Engineer: A tyrosine sits on a strand of CSEP0137, a putative effector protein from Blumeria, in a site built largely of loops.

The target is: MKLLHQASIIAFLCHLVTVSATRHYVCPQGKTFEEEYIEGLRDDVIYRRQTLLRVIGVHDTRPLYEIENVTVGSVTHYFVLSIDLPTMAFQVMEKAGDNYLECDLR

The starting nanobody is: QVQLVESGGGLVQAGGSLRLSCAASGFTSPILLLAWYRQAPGKEREWVAAIVNSTGKTKYADSVKGRFTISRDNAKNTVYLQMNSLKPEDTAVYYCYVVSDYDYWGQGTQVTVSA

Modelled complex:
Amino acid sequence: MKLLHQASIIAFLCHLVTVSATRHYVCPQGKTFEEEYIEGLRDDVIYRRQTLLRVIGVHDTRPLYEIENVTVGSVTHYFVLSIDLPTMAFQVMEKAGDNYLECDLR
Amino acid sequence: QVQLVESGGGLVQAGGSLRLSCAASGFTSPILLLAWYRQAPGKEREWVAAIVNSTGKTKYADSVKGRFTISRDNAKNTVYLQMNSLKPEDTAVYYCYVVSDYDYWGQGTQVTVSA
């Protein structure tokens, strides 16, 4: 959609829209993932493209795939893609100890 | 080396039955989930059935409930799909899917149901 502030600054507004058009999953630790990257990982699983993601568990029919990890100080944070195989619904989560916290799409 | 070998596919008349098997070997980590998927010509791959290894809980796609049964033999690391009351709509390549330390896919076995 073209921005309609003023004709003389339409290029500036189009730039702002372009910069802000990308959504990210924002995890509690602060790590972010672009929406398209996460959707690509999900599609790799769903459409039998060989994913190299390690499985760290299964909750019912939801495999949990490790996207990556990062160590901050002495604490390692794991970032996880969870996919419900029957419905293809997915979540991005951060594993903190034994707890999984949802990463929000923003 | 992990291997998944599907068998039991073939040509069958509508109303008939087939039993698919998937023999899993080479796993060094526990198997967590076993499932069957299928892909018909020109369509997306679709989930058919799953069994959660630790509980034995089963789930089925609505299109196959009451006609298909997933089961496993823990001693043989083999998952089965008993397919009864087959319809032409069930024609597809059937894939074994196993979740352990990674997810693993079989090569597929063709099922063709003629009218």

Analyst: All structures and binding outcomes here are computed, not measured. That tyrosine is the target's Y65. Numbering runs sequentially along each chain, without an antibody scheme, and mutations are always in the binder.

Engineer: How does L32→F, in CDR1, affect recognition of the target?

Analyst: Predicted recognition suffers. Leucine lies against the target's G57 and V58, whereas phenylalanine meets V55 and V58. The flat ring may fit this patch less well.

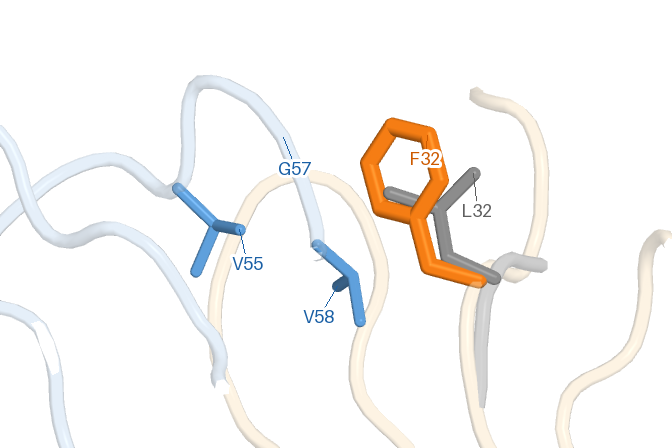
L32→F beside target V55, G57 and V58, with the old side chain gray, the new one orange and target residues blue. These views use one predicted model apiece and draw its polar contacts as dashes; only those that persist from model to model count as bonds in the text.

Engineer: Would a candidate with K59→Y in CDR2 and D103→E in CDR3 bind less well than the parent sequence?

Analyst: No, it is predicted to bind better, and becomes the parent sequence. Y59 gives up lysine's salt bridge to target D60 but still rests on T61. The longer E103 keeps the hydrogen bond to target Y65 and reaches T51. Either mutation could be responsible.

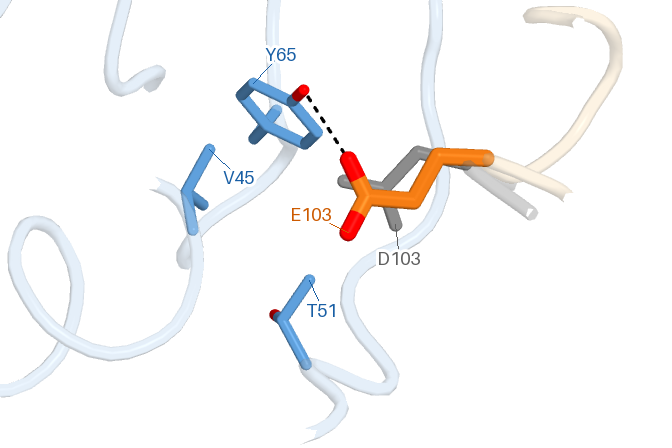
D103→E with target V45, T51 and Y65.

Engineer: In which direction do L32→I and L33→I in CDR1, with D101→N in CDR3, push binding?

Analyst: Sharply downward, in the prediction. No reliable pose emerges to explain why. In the parent sequence, both leucines touch target V58, and D101 pairs backbone to backbone with target V55.

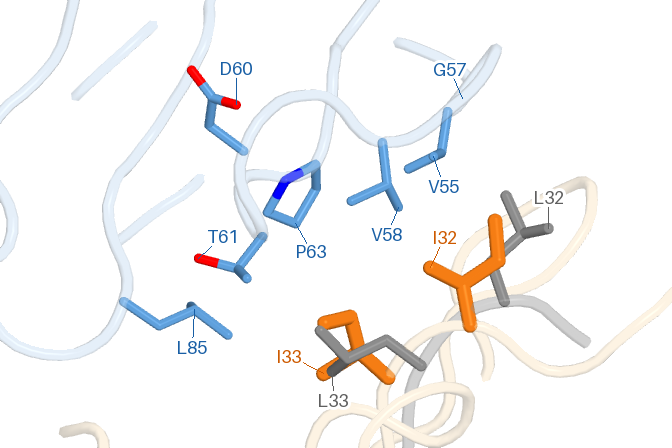
L32→I and L33→I near target G57, V58 and L85.

Engineer: How would S100→I and Y102→S, both in CDR3, change the interaction?

Analyst: They are expected to weaken it greatly. Y102 covers target L52, L53 and R54, while serine only grazes V55. I100 finds no lasting partner, and D101's backbone bond disappears. Losing the ring is a plausible cause, though it is not isolated.

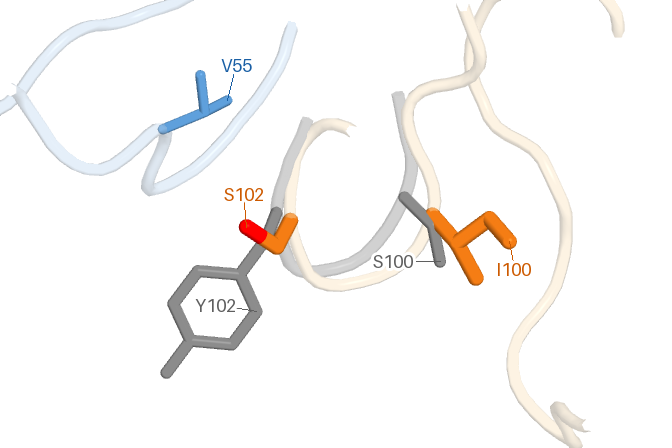
S100→I and Y102→S near target V55, with the old binder laid onto the new pose.

Engineer: Evaluate the effect on affinity of P30→S in CDR1, with T55→S and Y59→F in CDR2.

Analyst: Predicted affinity increases, and all three carry forward. Binder positions 30 and 55 make no stable contact before or after. Without the hydroxyl, F59 lies against target D60 as well as T61, and binder K57 forms a salt bridge with D60. The ring may settle better, but the serines could also help by altering the loops.

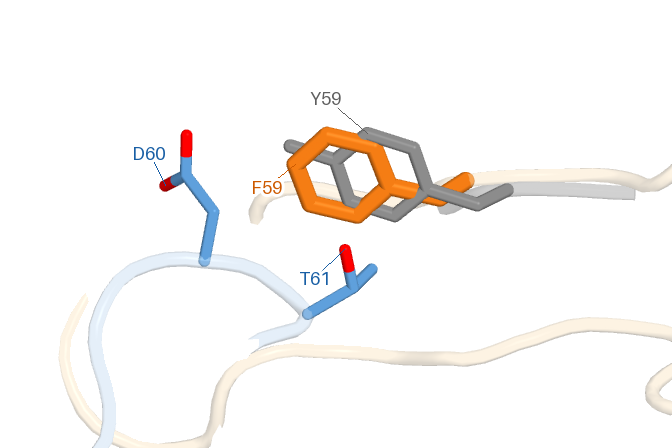
Y59→F with target D60 and T61.

Engineer: What does V99→I, in CDR3, do to recognition?

Analyst: Modelled recognition looks essentially the same, so valine stays. Both contact target V55 and P63, and isoleucine also reaches V58. This hydrophobic spot apparently accepts an extra carbon without rewarding it.

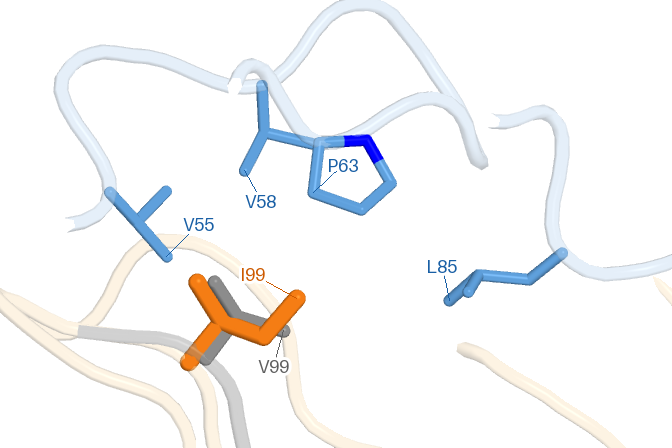
V99→I among target V55, V58, P63 and L85.

Engineer: Would a candidate with L33→V, V52→R in CDR2, and F59→Y bind less well?

Analyst: Yes, far less well, by prediction. V33 keeps target V58 and adds T61, while Y59 retains the phenylalanine's partners. R52 trades valine's packing on target D60 for a hydrogen bond to its backbone and contact with V58. Binder K57 loses its salt bridge and W47 leaves target P86, so the new contacts may come at the expense of better ones.

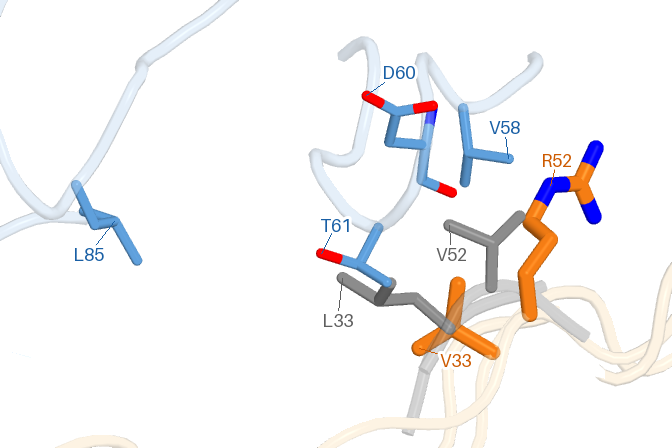
L33→V and V52→R with target V58, D60, T61 and L85.

Engineer: Which way do L32→F and V52→A push binding?

Analyst: Predicted binding goes down. F32 spreads across target V55 through V58, while alanine scarcely reaches the D60 that valine rested on. L32→F was already unfavorable alone, so alanine's share is unclear.

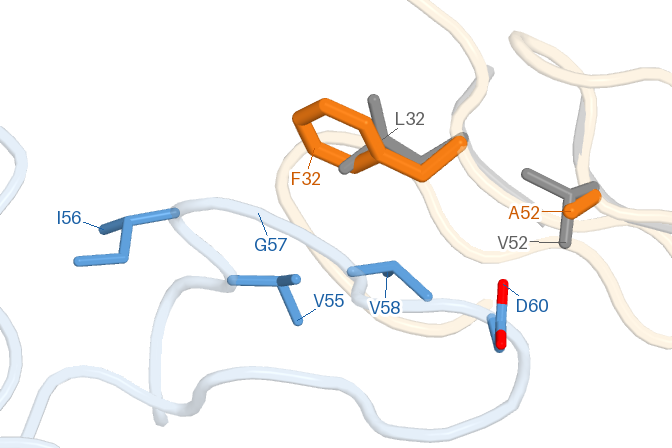
L32→F and V52→A with target V55, I56, G57, V58 and D60.

Engineer: How would Y97→P and Y102→V, in CDR3, change the interaction?

Analyst: They would weaken it greatly in the model, leaving no dependable pose. Y97 normally hydrogen-bonds to target Y65 and touches L85, and Y102 covers target L52 through R54. Both rings are removed, and proline may also distort the backbone.

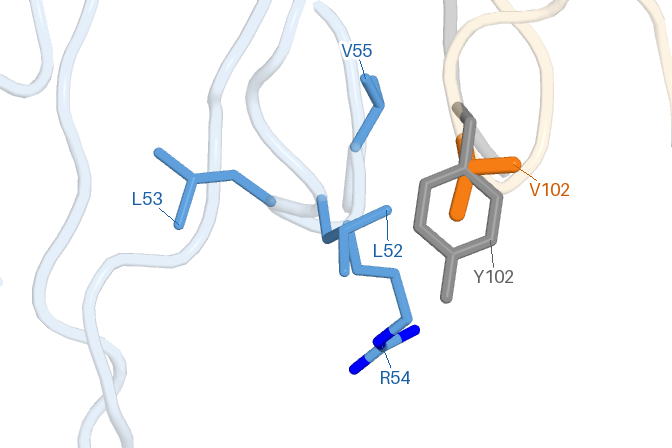
Y102→V with target L52, L53, R54 and V55.

Engineer: Evaluate L32→H, L33→M and S100→Y together.

Analyst: Computed affinity decreases steeply. H32 keeps target G57 and V58, M33 adds L85 to V58, and Y100 only brushes V55, as serine did. These contacts do not explain the drop.

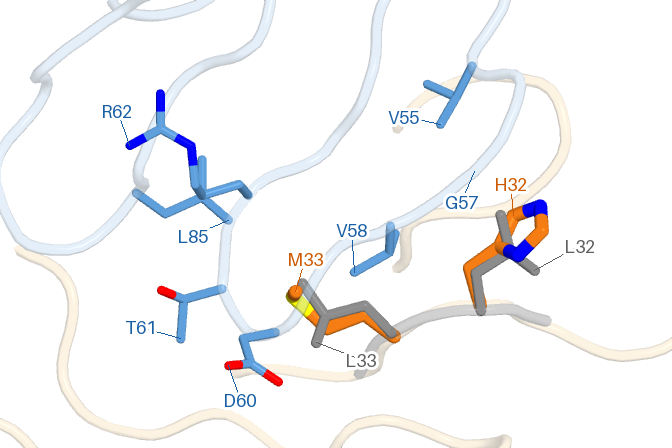
L32→H and L33→M near target G57, V58 and L85.

Engineer: How does F59→K affect recognition?

Analyst: Predicted recognition suffers badly. Lysine keeps target T61 and forms a salt bridge with D84, but both it and binder V52 lose their packing on D60. I infer that a ring serves better here than a flexible charge, even beside acidic residues.

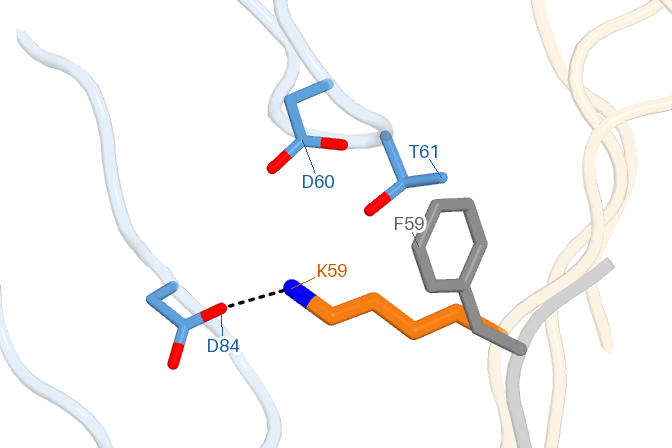
F59→K with target D60, T61 and D84.

Engineer: Would a candidate with L32→Y, F59→D and Y102→L bind less well?

Analyst: Yes, it is expected to bind far less well, and its pose is uncertain. The mutations alter the partners of target V58, D60 and L52 through R54 at once. An aspartate near D60 could be repelled, but the causes cannot be separated.

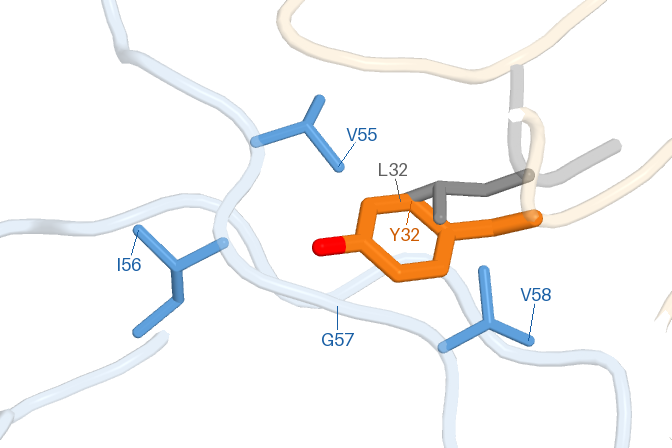
L32→Y with target V55, I56, G57 and V58.

Engineer: In which direction does Y97→F push binding?

Analyst: Nowhere; predicted binding stays put, and tyrosine is retained. Phenylalanine loses the hydrogen bond to target Y65 but keeps contact with L85. The hydroxyl therefore seems dispensable, perhaps because bonding to water would serve it equally well.

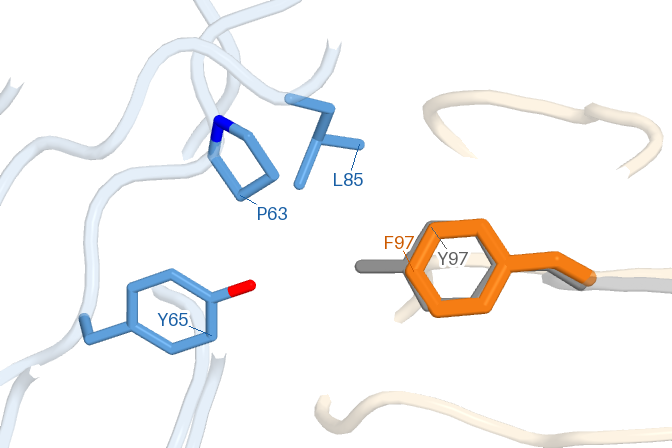
Y97→F with target P63, Y65 and L85.

Engineer: How would V52→Y and D101→L change the interaction?

Analyst: The prediction is a much weaker interaction, with no trustworthy pose. Tyrosine might crowd target D60, where valine sat. D101 bonds to target V55 through its backbone, so leucine's effect could be indirect, through loop shape.

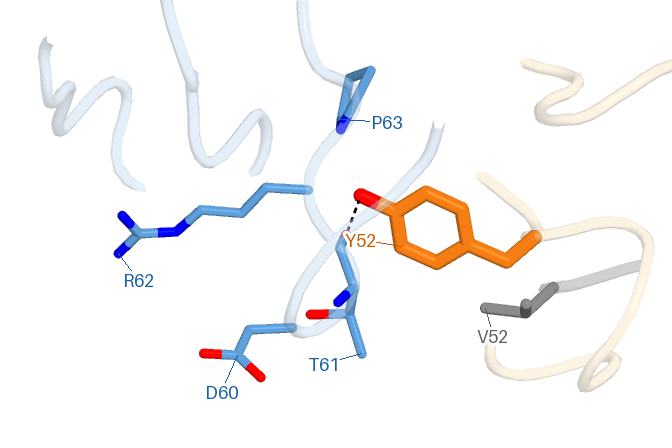
V52→Y with target D60, T61, R62 and P63.

Engineer: Evaluate L33→A, V99→A and D101→H.

Analyst: Predicted affinity falls steeply, and the binder cannot be placed with confidence. The alanines shorten side chains that met target V58, V55 and P63, possibly leaving gaps. Histidine's contribution is unresolved.

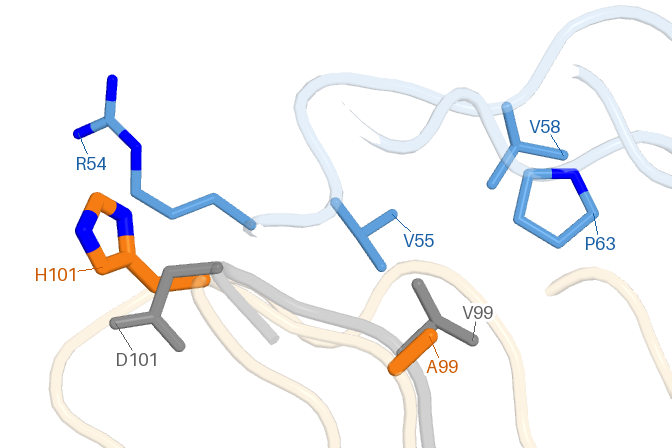
V99→A and D101→H with target R54, V55, V58 and P63.

Engineer: What does L32→I alone do to recognition?

Analyst: Modelled recognition suffers greatly. Isoleucine keeps target V58 and loses G57, a small change for so large an effect. It is about as hydrophobic as leucine but branches nearer the backbone. Together with the phenylalanine result, that suggests shape matters here.

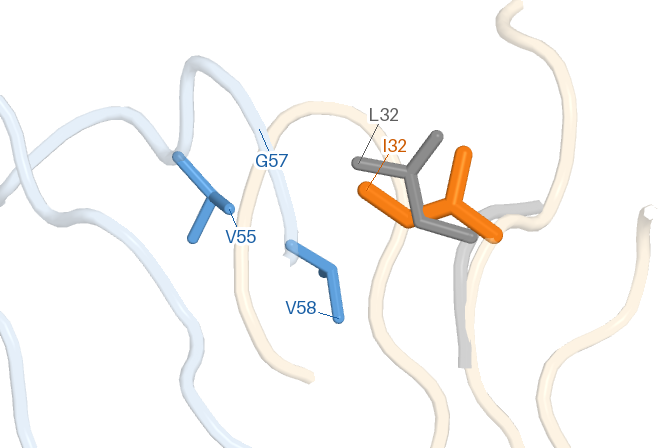
L32→I with target V55, G57 and V58.

Engineer: Would the E103→S candidate bind less well than the parent sequence?

Analyst: No, it is predicted to bind better, and it is kept. Serine preserves the hydrogen bond and packing with target Y65, while its backbone now hydrogen-bonds to T51. A small, neutral side chain may let the chains approach more closely. Binder L33 gains target T61 and L85, and framework Y37 bonds to L85's backbone, although L32 leaves G57.

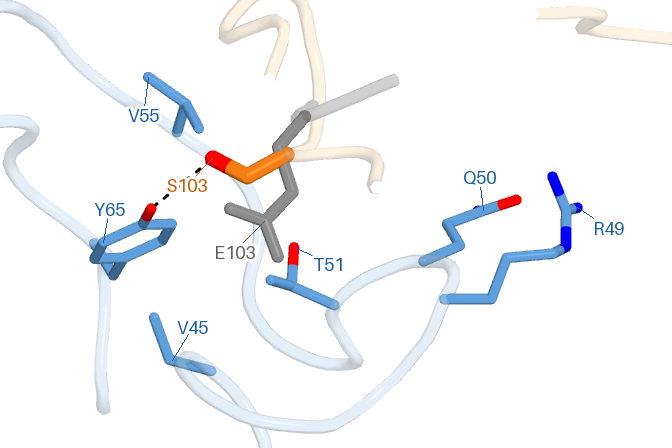
E103→S with target R49, Q50, T51 and Y65.

Engineer: Which design is best overall?

Analyst: That candidate, which carries P30→S, T55→S, K59→F and D103→S relative to the start. It is predicted to bind far better than the starting nanobody, with a confidently modelled interface.

Its sequence is: QVQLVESGGGLVQAGGSLRLSCAASGFTSSILLLAWYRQAPGKEREWVAAIVNSSGKTFYADSVKGRFTISRDNAKNTVYLQMNSLKPEDTAVYYCYVVSDYSYWGQGTQVTVSA

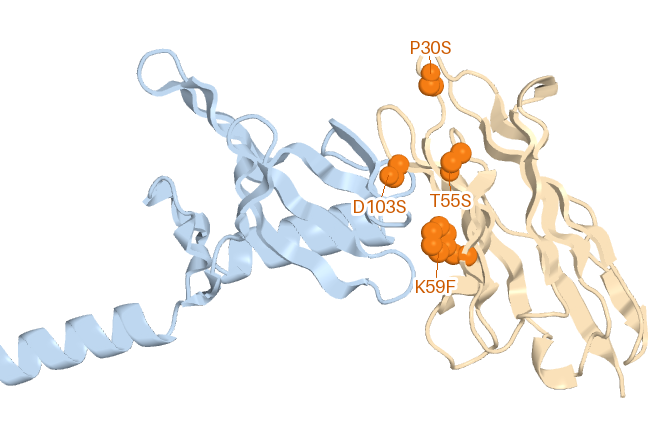
The final complex, with the target pale blue, the binder pale orange and side chains that differ from the start as orange spheres.

Engineer: What does this target want from a binder?

Analyst: The predictions favor fitted hydrophobic contacts alongside backbone pairing. Target V58 suits leucine at binder position 32, with L33 beside it, while V55 and P63 accept valine or isoleucine at 99. Target L85 takes either tyrosine or phenylalanine at 97, with framework Y37 and W47 alongside. Around target D60 and T61, the favored arrangement is the binder's compact V52, aromatic F59 and salt-bridging K57.

Along target R49 through V55, the binder's D101, S103 and W105 supply backbone hydrogen bonds, and Y102 supplies a broad ring. Serine is favored over glutamate at 103, next to target Y65.

The predictions disfavor phenylalanine or isoleucine at 32 and lysine at 59. Replacing L33, V52, D101 or Y102 also looks risky, although those positions only change in combination with others.